Fitting a minibinder to the UPF0340 protein Thexy_1609

How do you grip a surface that is greasy in the middle and charged at its rim? That is the problem posed by this site on Thexy_1609, a UPF0340 protein from Bacillota. Its strands and loops present valines, leucines and proline, alongside exposed backbone, arginines and lysines. Every structure and outcome here is computed, with no experiment to confirm it.

Here is the target, possibly one domain of the protein: MDINEIKIETKEVIEELLDIADVRSGGLFVLGGSTSEVIGRKVGTSGSLDIAKAIVDPILESVKKRNLYLAVQGCEHLNRALLVEEEAMIKYNLDEVSVIPQVHAGGSLQTYSYSVFERPVMVESLKGLGHAGLDIGLVLIGMHLRPVVVPVRLKHSKIGDATIVAAKTRPKLIGGERAIYKKQ

And here is our 65-residue starting binder: NDDFEYEVRIVLLAASGHPDEYPKLMKLIKKLYEKFKNDEEVDEDDEKEFKKMAKKFKKKYMYFD

The two are predicted to dock like this:
């Protein structure tokens, strides 16, 4: 597995996704992923944290450039709790939980991200407030996204060996026949 | 084919936010996903049933204008 290739693919994916999603400044971007899915069946050529760095670094850079907050999903061993910056927890009134992610309990993406966030905190839930997201390896991130989910089809279908799925969101349409959804 | 597999994946992503409301859809998606992972052919009846159930789900939770 070529770490530089993973970094390039990830940068291309996140730049395309964020351009399409056009999330408002201050929004939440959700990252879920499995480095083992990225590595696939190749044994031992790169460590899981080296792959995590190759994924997280370009994503964090692109998210910050657009004034967005990154939320990194933990594995099911941590009930899919999310890593965010403290500022995002406060802004969105999220509920802090007491845990520190590890490679085998949280996963490599969350573990690496915890080490590079400025004021990392773990929260129980995003309360369905995520504005857009990327799922690397089909670890499932839908519980974190606000309704309604709008799929984003990207030029890349994979990062490394991992299948990816991307989404943005839009406000739910409400009302009936008399409702107006665009300014006149 | 690639378009059908993609459709299953995006419905799975969204449906993971509503796991208890659509248990039959989730069961079918998990079956289809396992076949994709194993490069197995998908039964024509399963594809038809997925499209039927996914249409209703998409209308409620995934549509865009």
């Amino acid at each position: 597995m070529d770490i530089n290739e993973i970094k390039i693919e990830t940068k291309e994916v996140i730049e395309e996704l964020l351009d399409i999603a056009d999330v408002r400044s201050g929004g939440l971007f959700v990252l879920g992923g499995s480095t083992s899915e990225v590595i696939g069946r190749k044994v031992g050529t790169s460590g899981s944290l080296d792959i995590a760095k190759a994924i997280v670094d370009p994503i964090l850079e692109s998210v910050k450039k657009r004034n967005l907050y990154l939320a990194v999903q933990g594995c099911e061993h941590l009930n899919r709790a999310l890593l965010v910056e403290e500022e995002a927890m406060i802004k969105y009134n999220l509920d802090e939980v007491s845990v520190i992610p590890q490679v085998h309990a949280g996963g490599s993406l969350q573990t690496y991200s915890y080490s590079v966030f400025e004021r990392p905190v773990m929260v129980e839930s995003l309360k369905g407030l995520g504005h857009a997201g990327l799922d690397i390896g089909l670890v499932l991130i839908g519980m974190h996204l606000r309704p309604v989910v709008v799929p984003v089809r990207l030029k890349h279908s994979k990062i490394g060996d991992a299948t990816i799925v991307a989404a943005k969101t839009r406000p739910k349409l409400i009302g009936g026949e008399r409702a107006i959804y665009k300014k006149q | 084919n690639d378009d059908f597999e993609y459709e299953v994946r995006i419905v799975l992503l969204a449906a993971s936010g509503h796991p208890d409301e659509y248990p039959k859809l989730m069961k079918l998606i998990k079956k289809l996903y396992e076949k994709f992972k194993n490069d197995e052919e998908v039964d024509e009846d399963d594809e038809k049933e997925f499209k039927k159930m996914a249409k209703k789900f998409k209308k409620k939770y995934m549509y865009f204008d």

The binder lays its first helix across the site, with further contacts from its second helix and its C-terminal end. Each round makes one replacement in the best design so far, which we call the reference.

We begin with p.Leu12Ala, in the first helix, where leucine rests against target Leu140. The variant is predicted to bind the target worse. Alanine hardly reaches Leu140, so lost hydrophobic contact is the likely cost. Leucine stays.

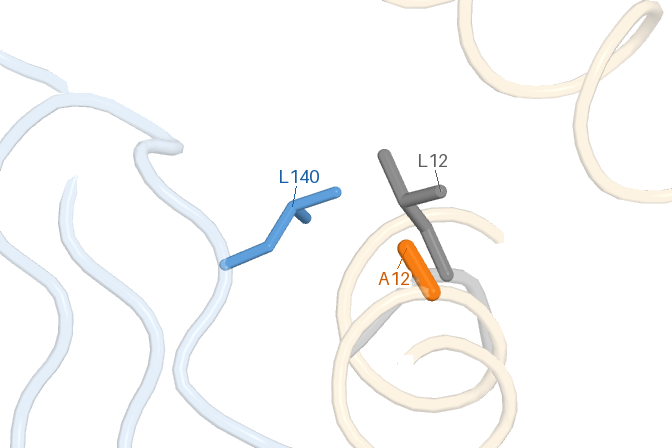
Here is p.Leu12Ala beside target Leu140, with the old side chain gray, the new one orange and target residues blue. Only one of the repeated predictions is pictured each time, with dashes for its possible hydrogen bonds; the text counts only contacts that most of the models share.

Round two is p.Arg9Asn, on the same helix, where arginine lies against target Thr163 and Val165. Should this replacement be made, recognition is predicted to improve. Asparagine keeps Val165 and picks up Leu138, while binder Leu13 gains a backbone hydrogen bond to target Gly142. Perhaps a short, neutral side chain settles more easily on this largely nonpolar patch. This becomes the reference.

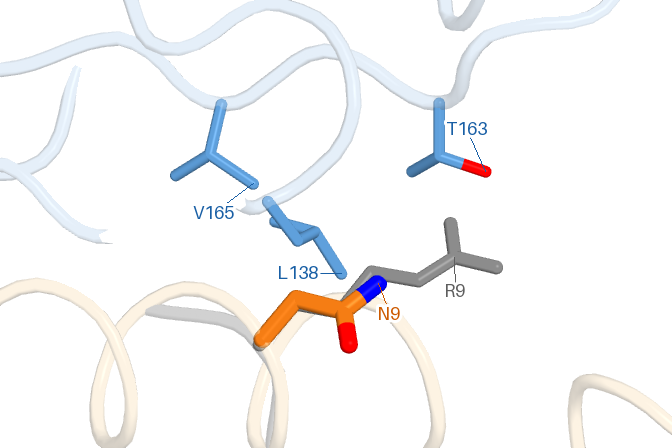
The p.Arg9Asn replacement is shown with target Leu138, Thr163 and Val165.

Next comes p.Tyr6Phe. This first-helix tyrosine leans on target Arg153 and hydrogen-bonds to its backbone. The computed verdict is an impaired binder. Phenylalanine contacts Pro151, Val152 and Arg153 but has no hydroxyl to make that bond, which plausibly explains the setback. We keep tyrosine.

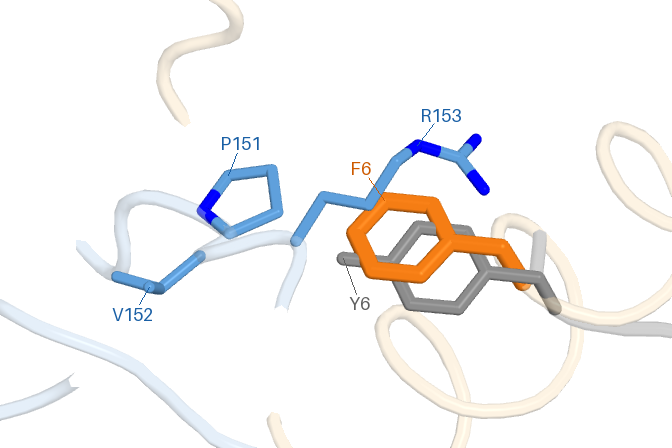
The p.Tyr6Phe replacement is shown with target Pro151, Val152 and Arg153.

With p.Gly17Ala we add a methyl group where the first helix just grazes target Gly142 and Met143. Predicted recognition is poorer than in the reference. Alanine also only grazes them, while binder Leu13 gains target Ala167 and loses its bond to Gly142. The methyl may nudge the helix, but the contacts offer no clear explanation. Glycine remains.

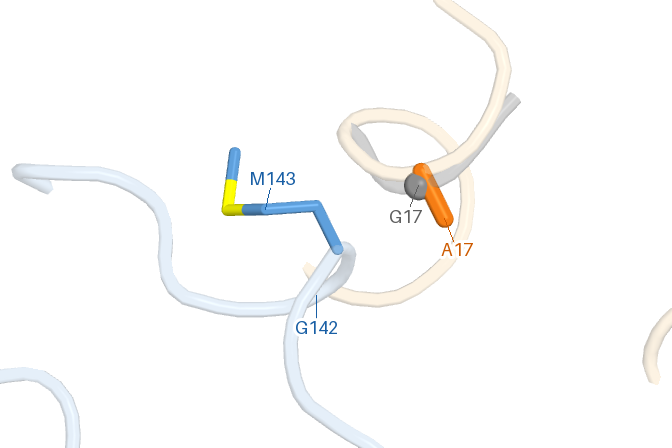
The p.Gly17Ala replacement is shown with target Gly142 and Met143.

Round five, p.Tyr61His, moves to the third helix, where the starting tyrosine shares a backbone hydrogen bond with target Val149. This variant is predicted to bind far better. Yet histidine merely brushes Val148 and Val149, and binder Leu13 again trades its Gly142 bond for contact with Ala167. A smaller, more polar ring may sit more comfortably here, though the contacts do not account for so large a gain. We carry histidine forward.

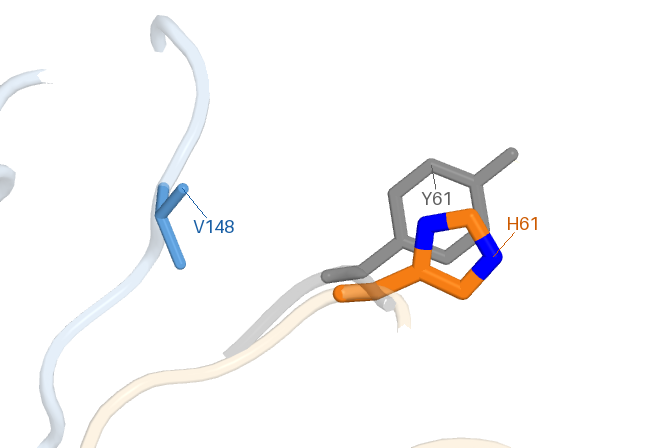
The p.Tyr61His replacement is shown with target Val148.

In the second helix, p.Tyr33Leu replaces a ring that lies against target Leu138. With this change, recognition is expected to improve. Leucine makes only glancing contact with Leu138, and a salt bridge from binder Lys37 to target Glu37 disappears. Less bulk may ease the fit, but that is conjecture. Leucine joins the reference.

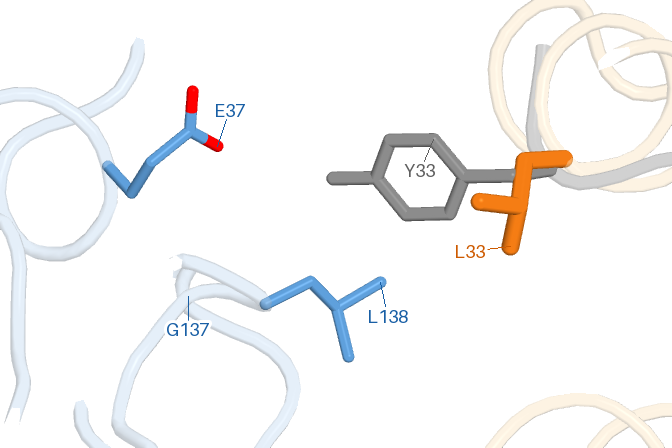
The p.Tyr33Leu replacement is shown with target Glu37, Gly137 and Leu138.

Round seven is p.Tyr63Glu, in the binder's tail. Tyrosine here touches target Val148 and Arg170 and makes a backbone hydrogen bond with Val149. The predicted verdict is an improved binder. Glutamate preserves all of that and adds a salt bridge to Arg170. A new bridge need not be the cause, however: a flexible, charged side chain may simply suit this edge better than an aromatic ring. We adopt glutamate.

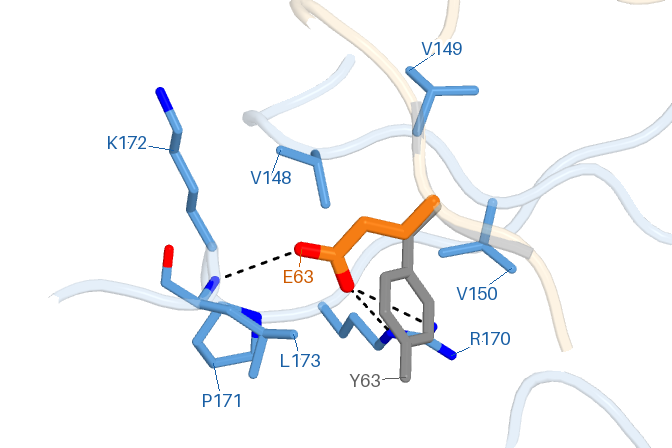
The p.Tyr63Glu replacement is shown with target Val148, Val149, Val150, Arg170 and Leu173, among others.

Round eight applies p.Tyr6Phe to the updated reference, whose tyrosine still touches target Arg153 and bonds to its backbone. Computed recognition is far poorer. Phenylalanine again lies along Pro151, Val152 and Arg153 without the hydrogen bond. Seeing this in two backgrounds strengthens the inference that the hydroxyl matters, and tyrosine stays.

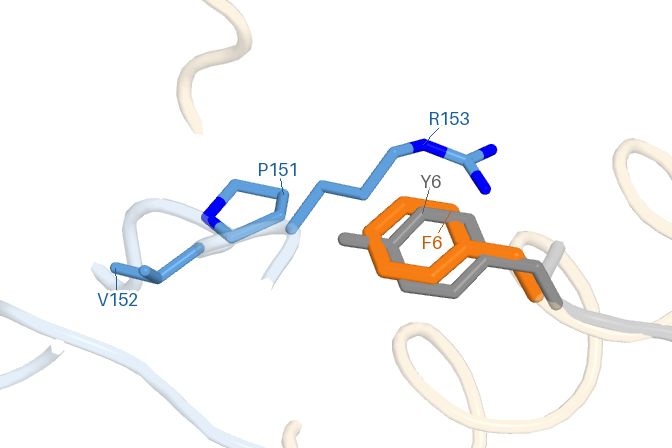
The p.Tyr6Phe replacement is shown in the updated binder with target Pro151, Val152 and Arg153.

One helical turn along, p.Ile10Ser changes a side chain that sits against target Pro151. The variant is predicted to bind less well. Serine still reaches the proline, but a small polar group presumably covers that nonpolar ring less effectively. We retain isoleucine.

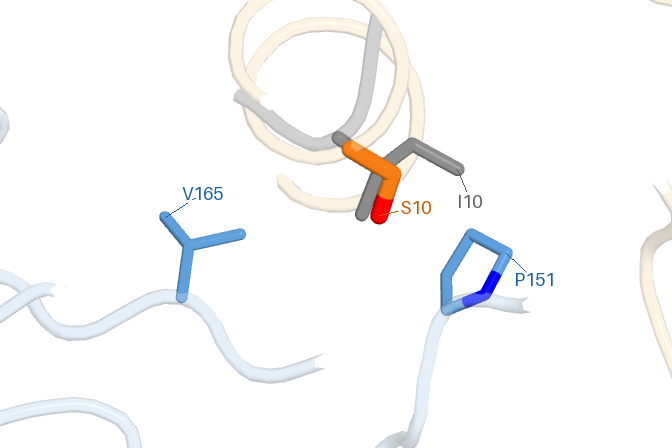
The p.Ile10Ser replacement is shown with target Pro151 and Val165.

Another turn brings us to p.Leu13Gly. This leucine nestles among target Ile141, Val165, Ala166 and Ala167. Make this replacement, and recognition is expected to deteriorate sharply. The binder can no longer be placed reliably on the target, so we have no new contacts to read. Glycine likely empties a hydrophobic pocket and may also loosen the helix. Leucine is kept.

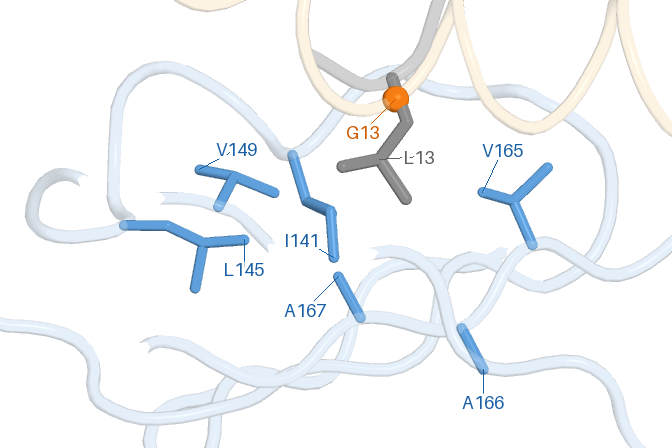
The p.Leu13Gly replacement is shown with target Ile141, Leu145, Val149, Val165, Ala166 and Ala167.

Round eleven, p.Lys51Arg, concerns a third-helix lysine with no consistent target contact. The computed verdict is a roughly equivalent binder. Arginine finds no lasting partner either, as we might expect when a positive charge is conserved away from the interface. The reference stands.

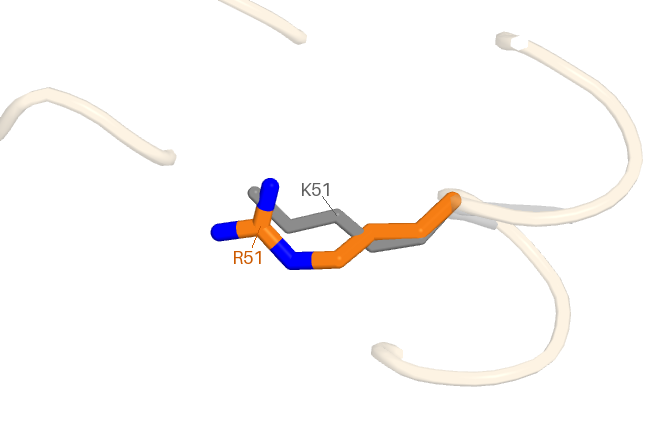
The p.Lys51Arg replacement is shown with no target residue near enough to draw.

In p.Ile29Gly, the second helix gives up an isoleucine that has no stable contact with the target. Predicted recognition is about equal to that of the reference. Glycine has none either, although contacts shuffle elsewhere: the binder's Lys37 bridge returns, while its Tyr6 hydrogen bond and Leu12 packing drop out. That warns us against resting an explanation on any single modelled contact. Isoleucine stays.

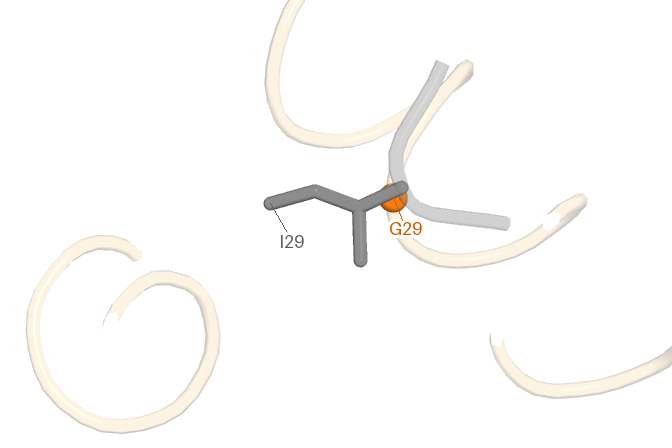
The p.Ile29Gly replacement is shown with no target residue within drawing distance.

Now take p.Tyr6Met, at the tyrosine that packs against and bonds to target Arg153. This variant is predicted to bind far worse. Methionine touches Pro151 and Arg153 without the hydrogen bond, the binder shifts position, and its Asp3 loses a salt bridge to Arg153. Together with the phenylalanine results, this suggests that hydrophobic bulk alone cannot stand in for tyrosine, which we keep.

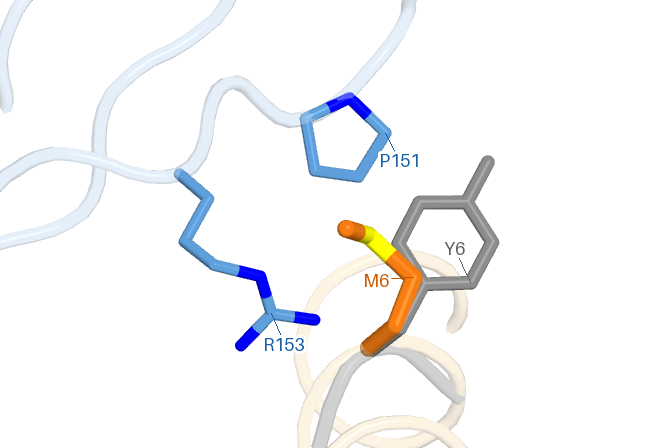
The p.Tyr6Met replacement is shown with target Pro151 and Arg153, the old binder overlaid on the new pose.

At the binder's C terminus, p.Asp65Glu lengthens a side chain that forms salt bridges with target Lys168 and Arg170. With this replacement, recognition is predicted to deteriorate. Glutamate holds Lys168 and touches Val150 but lets go of Arg170. The charge is unchanged, so the extra methylene probably misplaces the carboxylate. Aspartate remains.

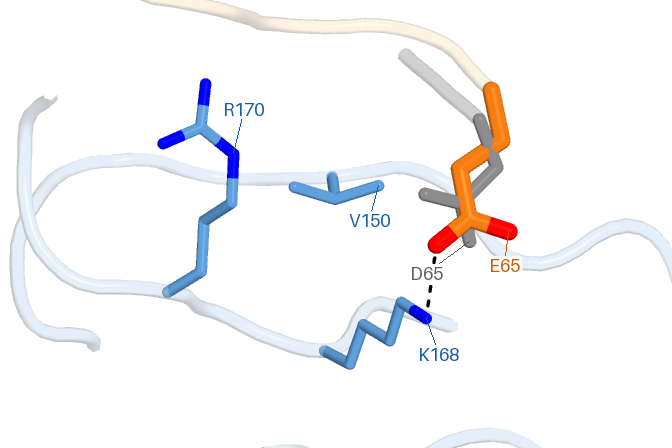
The p.Asp65Glu replacement is shown with target Val150, Lys168 and Arg170.

Round fifteen, p.Glu63Arg, reverses the charge of the tail glutamate, which touches target Val148, bridges to Arg170 and bonds to the Val149 backbone. The predicted verdict is a roughly equivalent binder. Arginine keeps Val148 and the backbone bond, and exchanges Arg170 for Leu173. The salt bridge therefore seems dispensable, with either flexible, charged residue serving. The reference keeps glutamate.

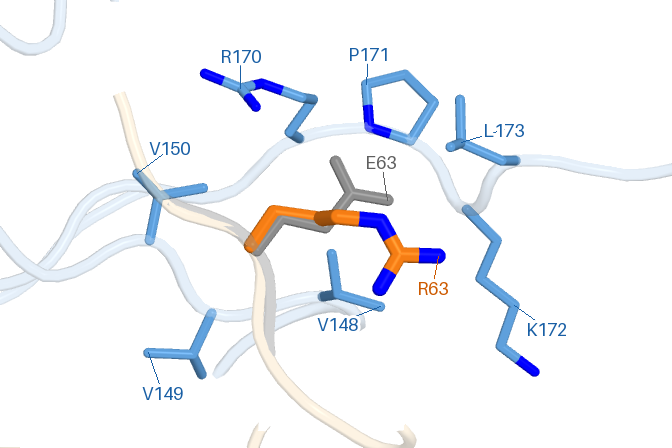
The p.Glu63Arg replacement is shown with target Val148, Val149, Val150, Arg170 and Leu173, among others.

Our best design is thus p.Arg9Asn/p.Tyr33Leu/p.Tyr61His/p.Tyr63Glu, predicted to bind far better than the start, with a confidently modelled interface.

Its sequence is: NDDFEYEVNIVLLAASGHPDEYPKLMKLIKKLLEKFKNDEEVDEDDEKEFKKMAKKFKKKHMEFD

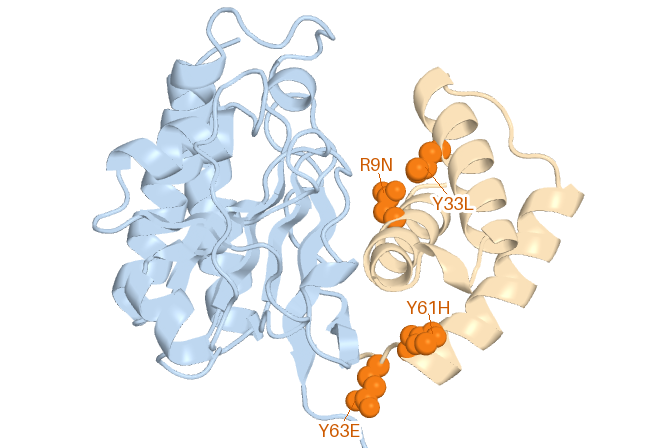
The final complex shows the target in pale blue, the binder in pale orange and the changed side chains as orange spheres.

So what does this target want? The predictions favor a hydrophobic face on the binder's first helix: Leu13 in the pocket by target Ile141 and Val165, Ile10 on Pro151, and Leu12 on Leu140. They favor tyrosine at binder position 6, able to bond to the Arg153 backbone, and a short acid at 65, reaching Lys168 and Arg170. Binder Asp3, Ala14, Ser16, Met62 and Phe64 also make contact, but go untested.

Around that core, the predictions prefer asparagine to arginine at 9, leucine to tyrosine at 33, and histidine to tyrosine at 61. Position 63 pairs its backbone with target Val149 and accepts a flexible side chain of either charge. The predictions argue against shrinking binder residues 10, 12 or 13, putting a purely nonpolar residue at 6, enlarging Gly17, or lengthening Asp65.